The surface to be covered on the SlyX homolog from Hyphomicrobiales is long and mostly helical, with leucines and isoleucines interspersed among charged and polar side chains. The binder is a 92-residue helical miniprotein. All structures and effects on binding described here, however plausible, are computed rather than measured.

Target sequence: MSENELSERLDKLESRIAFQDQTIEDLNAVITEQWAVIEGLRRKLGVMEEQVRSGSYIADPASEKPPPHY

Starting binder: SDLEKKLRKLLTLLQKNRKKATAALVRIEKKAEALEEAEEEEEEAEEAEEAAALAEEVAANIEKLLEVLEESKEIEPELGELVSEIRKKVND

In silico complex, binder last:
Amino acid sequence: MSENELSERLDKLESRIAFQDQTIEDLNAVITEQWAVIEGLRRKLGVMEEQVRSGSYIADPASEKPPPHY
Amino acid sequence: SDLEKKLRKLLTLLQKNRKKATAALVRIEKKAEALEEAEEEEEEAEEAEEAAALAEEVAANIEKLLEVLEESKEIEPELGELVSEIRKKVND
């Protein structure tokens, strides 16, 4: 295989790998956004449970936090 | 050579992509479990539809990550072939 053929094949593989990297980064951003949506749903359930258990209003609107790293 | 340096760079980038895709998959699978639990507990029709739509998006993103990992498996032997070709040129 000539040096030009090797270089051309490496260039094509580089493009494929770079596209993979971009795809992964885009998906990571979506995954982070989805975390916020899921956490919002869980808070709605927690607020309803607290209102039922105490028979009272929400004592303090909870500030949103990112999920803990566990 | 320039080709050898580029090959080494591409091998490193491919391994980095695998690690990032695997970590993203672990993260999204944890979200899928949490979402499934929320769907089972959700009784309001509107909120259930929102959770179902999100579950479809999560499943689609899992499939995209699996496709990235599959393509990485396809790229690896092509790089291995090029390693052999470049080693022949260097050793000569």

Each variant adds binder mutations to the incumbent, the best design so far, and they are carried forward only if the variant replaces it.

Lys30→Tyr + Glu78→Asp ranks about level with the starting design, which remains the incumbent. Neither can be placed reliably on the target, so there are no contacts to compare.

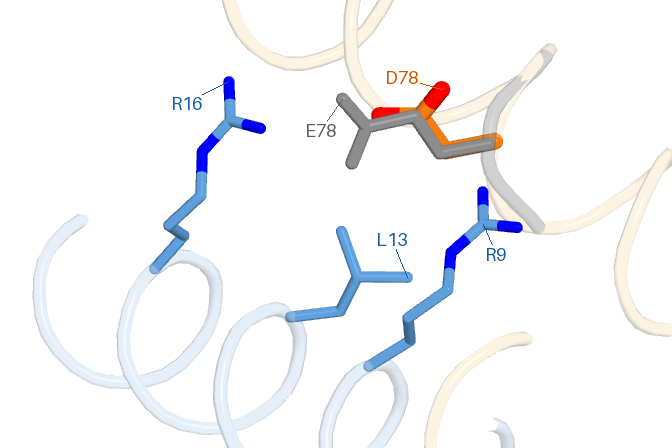
Glu78→Asp is shown with target Arg9, Leu13 and Arg16, with the old side chain in gray, the new one in orange and target residues in blue. Throughout, dashed lines are the polar contacts of just the one model drawn; the text counts only contacts that most of the models share.

Ala38→Leu + Glu42→Thr ranks better and becomes the incumbent. A defined pose emerges: Leu38, in the binder's first helix, rests against target Leu41, Arg42 and Leu45, and Thr42 in the following loop also meets Leu45. Added nonpolar surface plausibly anchors this end, although the two contributions are not separated.

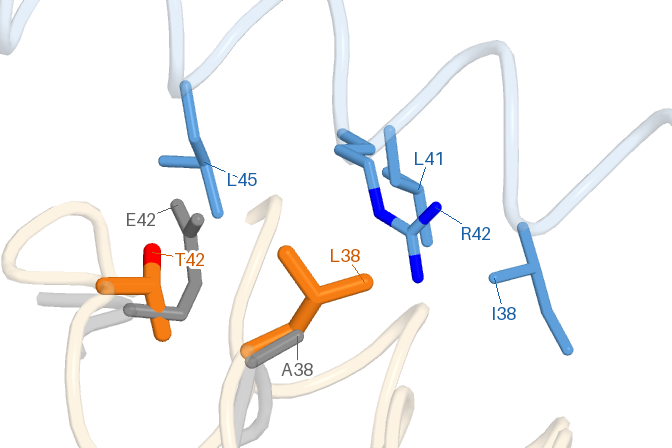
Ala38→Leu + Glu42→Thr is shown with target Ile38, Leu41, Arg42 and Leu45.

Glu41→Arg + Glu71→Ala is computed to be unfavorable. In the first helix, Arg41 turns a like-charge encounter with target Glu49 into a salt bridge. In the second, Ala71 gives up a salt bridge to target Arg16 and only grazes Gln20. That loss may outweigh the gain; binder Asn17 also loses its hydrogen bond to target Gln20.

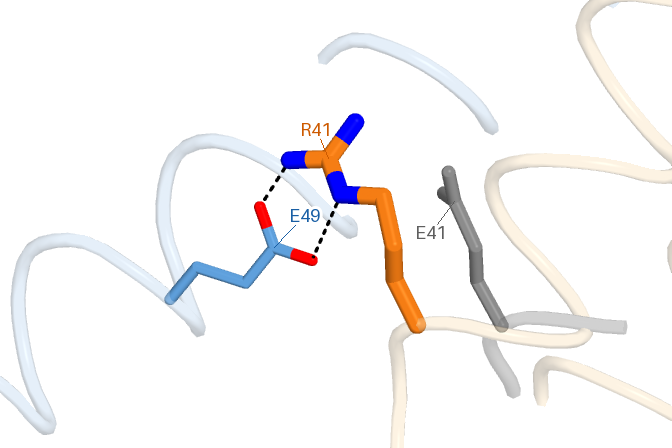
Glu41→Arg is shown with target Glu49.

With Ile75→Leu + Leu82→Phe, the modelled interaction gets weaker. Position 75, in the second helix, keeps target Arg16 but loses Leu13 and Ile17, while position 82 trades target Leu10 for Leu6 and Leu13. The salt bridge from binder Glu81 to target Arg9 also disappears. Both replacements are hydrophobic, which suggests that shape matters here.

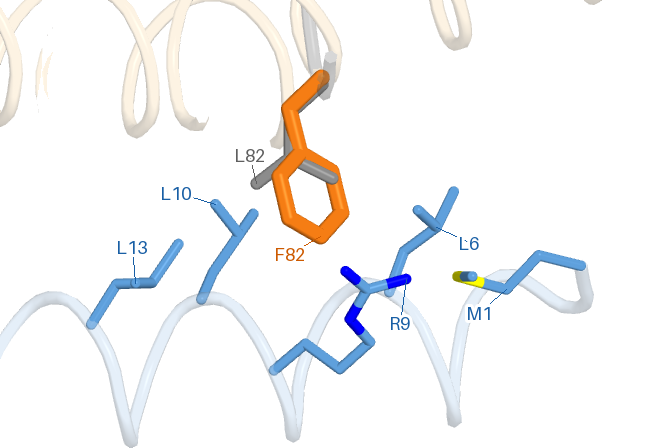
Leu82→Phe is shown with target Leu6, Arg9, Leu10 and Leu13.

Glu44→Asp + Leu65→Met leaves the ranking essentially unchanged. Loop position 44 still only brushes target Met48, and Met65 retains target Leu27 while reaching Ile24. Binder Asn17 again loses its hydrogen bond to target Gln20, so that loss need not lower the ranking.

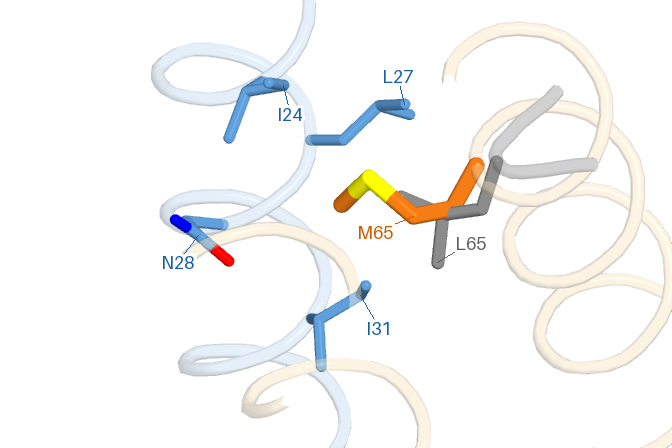
Leu65→Met is shown with target Ile24, Leu27, Asn28 and Ile31.

Leu54→Met + Leu65→Gln is inferior by the score. These second-helix leucines had covered target Gln34, Val37 and Ile38 (from position 54) and Leu27 (from 65); the variant has no dependable pose. Since methionine is tolerated at 65, glutamine's polarity is a possible cause, but so is the change at 54.

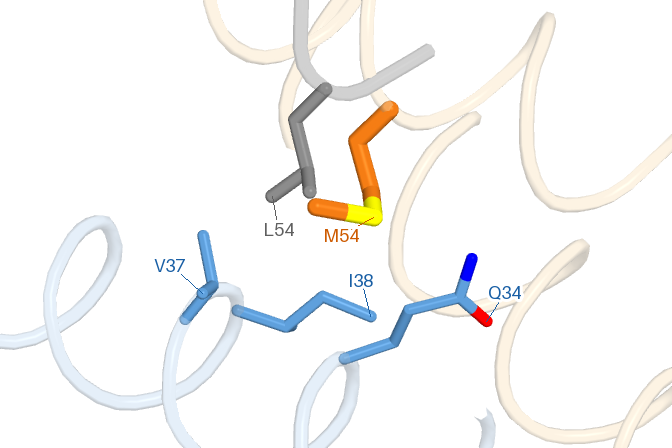
Leu54→Met is shown with target Gln34, Val37 and Ile38.

Lys6→Arg + Glu47→Asp + Lys89→Phe is computed to be favorable, and all three are kept. Arg6, in the first helix, preserves the salt bridges to target Asp11 and Glu14 and adds hydrogen bonding to Ser7, as suits its donor-rich guanidinium group. Asp47 maintains the salt bridge to target Lys44. Near the binder's C-terminus, Phe89 gives up a hydrogen bond to the backbone of target Met1 and lies against Glu3 and Leu6. The gain cannot be assigned to one mutation.

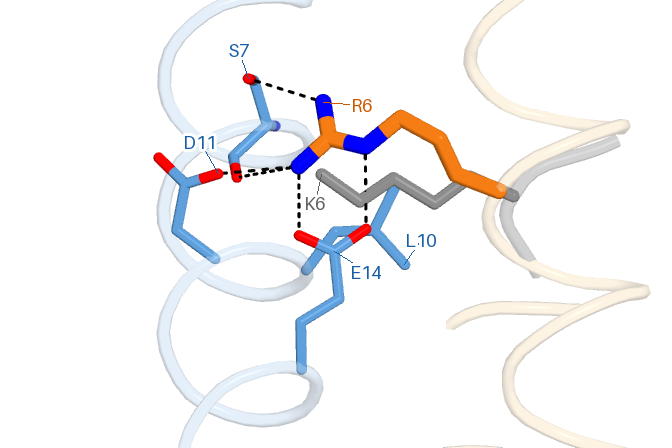
Lys6→Arg is shown with target Ser7, Leu10, Asp11 and Glu14.

Ala51→Thr + Phe89→Thr roughly ties with the incumbent. Either residue at 51 just skims target Leu41, and Thr89 replaces the phenylalanine's packing with marginal contact to target Met1 and Leu6. The aromatic ring appears dispensable, perhaps because binder Glu85 now settles against target Leu6.

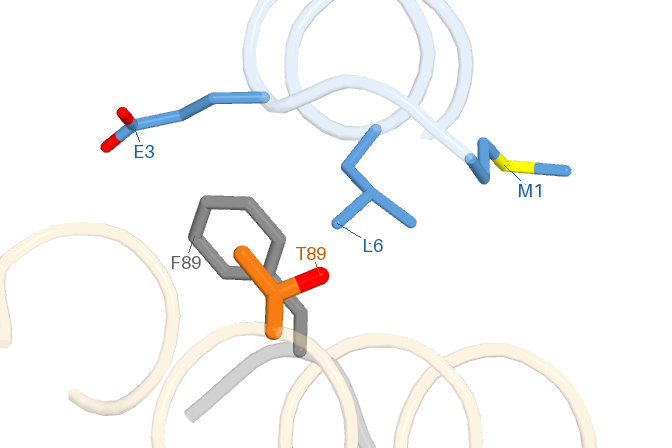
Phe89→Thr is shown with target Met1, Glu3 and Leu6.

Leu38→Asp + Val68→Ala ranks far worse. Asp38 makes no lasting contact where leucine had engaged target Leu41, Arg42 and Leu45. Midway along the second helix, Ala68 keeps target Ile24 and has a backbone hydrogen bond to Gln20, but loses valine's packing against Gln20 and Thr23. Putting a charge beside leucines while shrinking a central side chain probably undermines both sites.

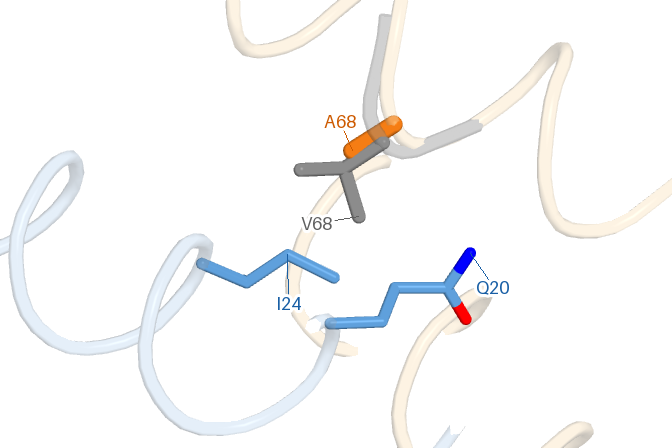
Val68→Ala is shown with target Gln20 and Ile24, with the old binder overlaid on the new pose.

Glu44→Trp + Glu85→Met weakens the modelled interaction. Trp44 meets target Met48, as glutamate does in the incumbent, and Met85 turns a glancing contact into packing against target Met1, Leu6 and Arg9. Binder Leu7 loses target Leu10, but the contacts do not clearly explain the decline.

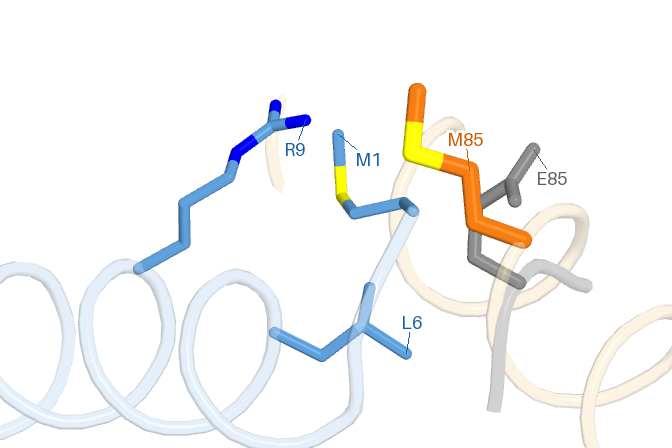
Glu85→Met is shown with target Met1, Leu6 and Arg9.

Lys31→Ala + Glu85→Asp is far superior by the score and becomes the incumbent. Lys31, in the first helix, had formed a salt bridge with target Glu39 but sat near the like-charged Arg42; alanine keeps only the contact with Trp35. Nearby, binder Arg27 gains packing against target Ile31 and hydrogen bonds with Asn28 and Trp35. At the other end, Asp85 contacts target Met1 and forms a salt bridge with Arg9. Relief of crowding and repulsion at 31, the new charge pair, or both may account for the gain.

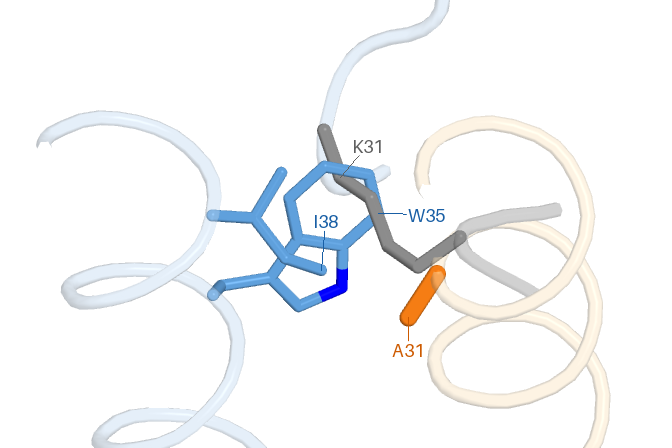
Lys31→Ala is shown with target Trp35 and Ile38, with the old binder overlaid on the new pose.

Ala48→Leu + Val58→Ser is computed to be neutral. Position 48, in the second helix, has no persistent partner either way, while Ser58 gains a hydrogen bond to target Gln34. This and added packing elsewhere may be offset by binder Arg27 losing contacts, including its salt bridge to target Asp60.

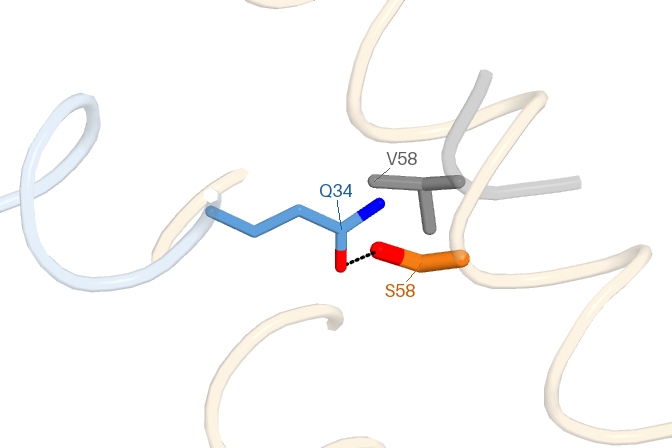
Val58→Ser is shown with target Gln34.

Asn17→Arg + Glu50→Arg + Glu71→Asp ranks worse. Arg17 lacks asparagine's hydrogen bonds to target Gln20 and the Ile17 backbone. Arg50 leaves target Leu41 and brings positive charge near Lys44. Asp71 retains the salt bridge to target Arg16 and adds a hydrogen bond to Gln20, so the arginines seem the likelier liabilities, though neither is tested alone.

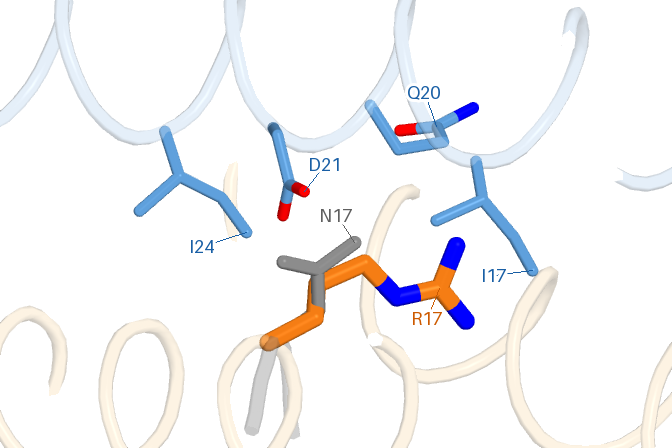
Asn17→Arg is shown with target Ile17, Gln20, Asp21 and Ile24.

After Val26→Phe + Asp85→Val + Phe89→Tyr, the modelled interaction is about as strong as before. Phe26 sits more fully against Pro61 in a target loop, and Tyr89 adds a hydrogen bond to target Glu3. Val85 meets target Leu6 and surrenders the Arg9 salt bridge, but binder Glu81 takes it over, possibly compensating.

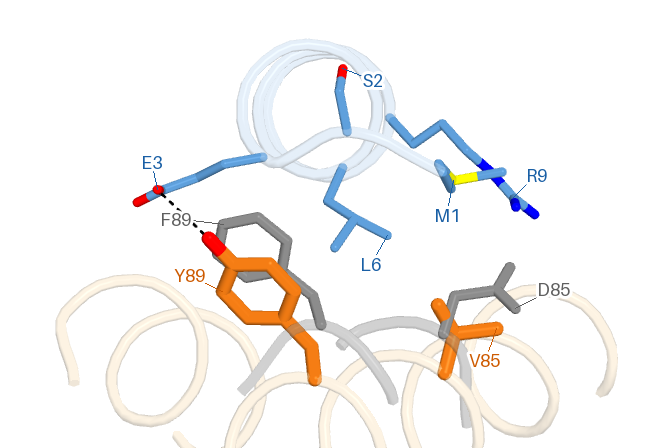
Asp85→Val + Phe89→Tyr is shown with target Met1, Glu3, Leu6 and Arg9.

Arg8→Ala + Lys30→Arg makes no appreciable difference to the ranking. Both lie in the first helix, where position 8 has no sustained target contact and either long, basic side chain at 30 lies along target Trp35, Ile58 and Pro61.

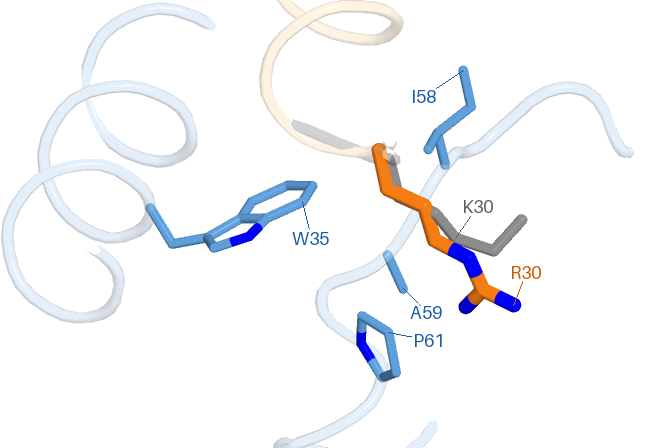
Lys30→Arg is shown with target Trp35, Ile58 and Pro61.

Lys20→Arg + Lys30→Glu + Ala52→Glu ranks alongside the incumbent without replacing it. Arg20 keeps the salt bridge to target Asp21 and adds packing against Ile24, while position 52 stays unengaged. Glu30 retains only slight contact with target Trp35, and binder Arg27 loses target Asp60 and Pro61. These loop contacts may contribute little, or Arg20 may make up for them.

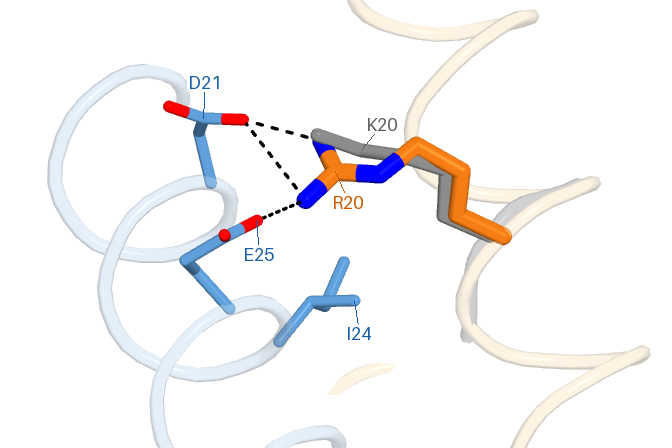
Lys20→Arg is shown with target Asp21, Ile24 and Glu25, with the old binder overlaid on the new pose.

The best design overall carries Lys6→Arg + Lys31→Ala + Ala38→Leu + Glu42→Thr + Glu47→Asp + Glu85→Asp + Lys89→Phe. It ranks far better than the start and has a confidently predicted interface.

Final binder: SDLEKRLRKLLTLLQKNRKKATAALVRIEKAAEALEELEEETEEAEDAEEAAALAEEVAANIEKLLEVLEESKEIEPELGELVSDIRKFVND

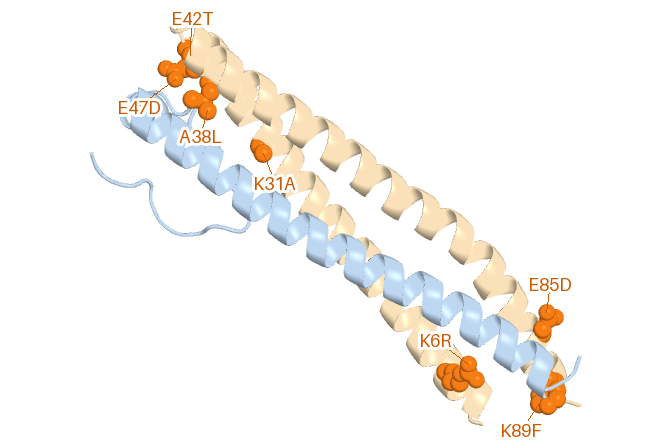
The final complex is shown with the target in pale blue, the binder in pale orange and side chains that differ from the start as orange spheres.

For this target, the predictions favor two helices presenting a long aliphatic stripe. Binder Leu38 and Leu54 cover the target from Gln34 to Arg42, binder Leu65 and Val68 cover its middle, and binder Ile75 and Leu82 cover its stretch from Arg9 to Ile17. Polar partners flank the stripe: binder Arg6 for target Asp11 and Glu14, binder Asn17 for target Gln20, and acidic residues at 47, 71 and 85 for target Lys44, Arg16 and Arg9, respectively. Beside target Trp35, the favored design has a small residue at 31 and a hydrogen-bonding arginine at 27. Binder positions 30 and 89 tolerate varied chemistry.

Because the mutations come in groups, these preferences remain inferences. The predictions argue against combinations that put charge at 38 or polarity at 65, shrink 68, reshape 75 and 82, remove the acid at 71, or place arginine at 17 and 50.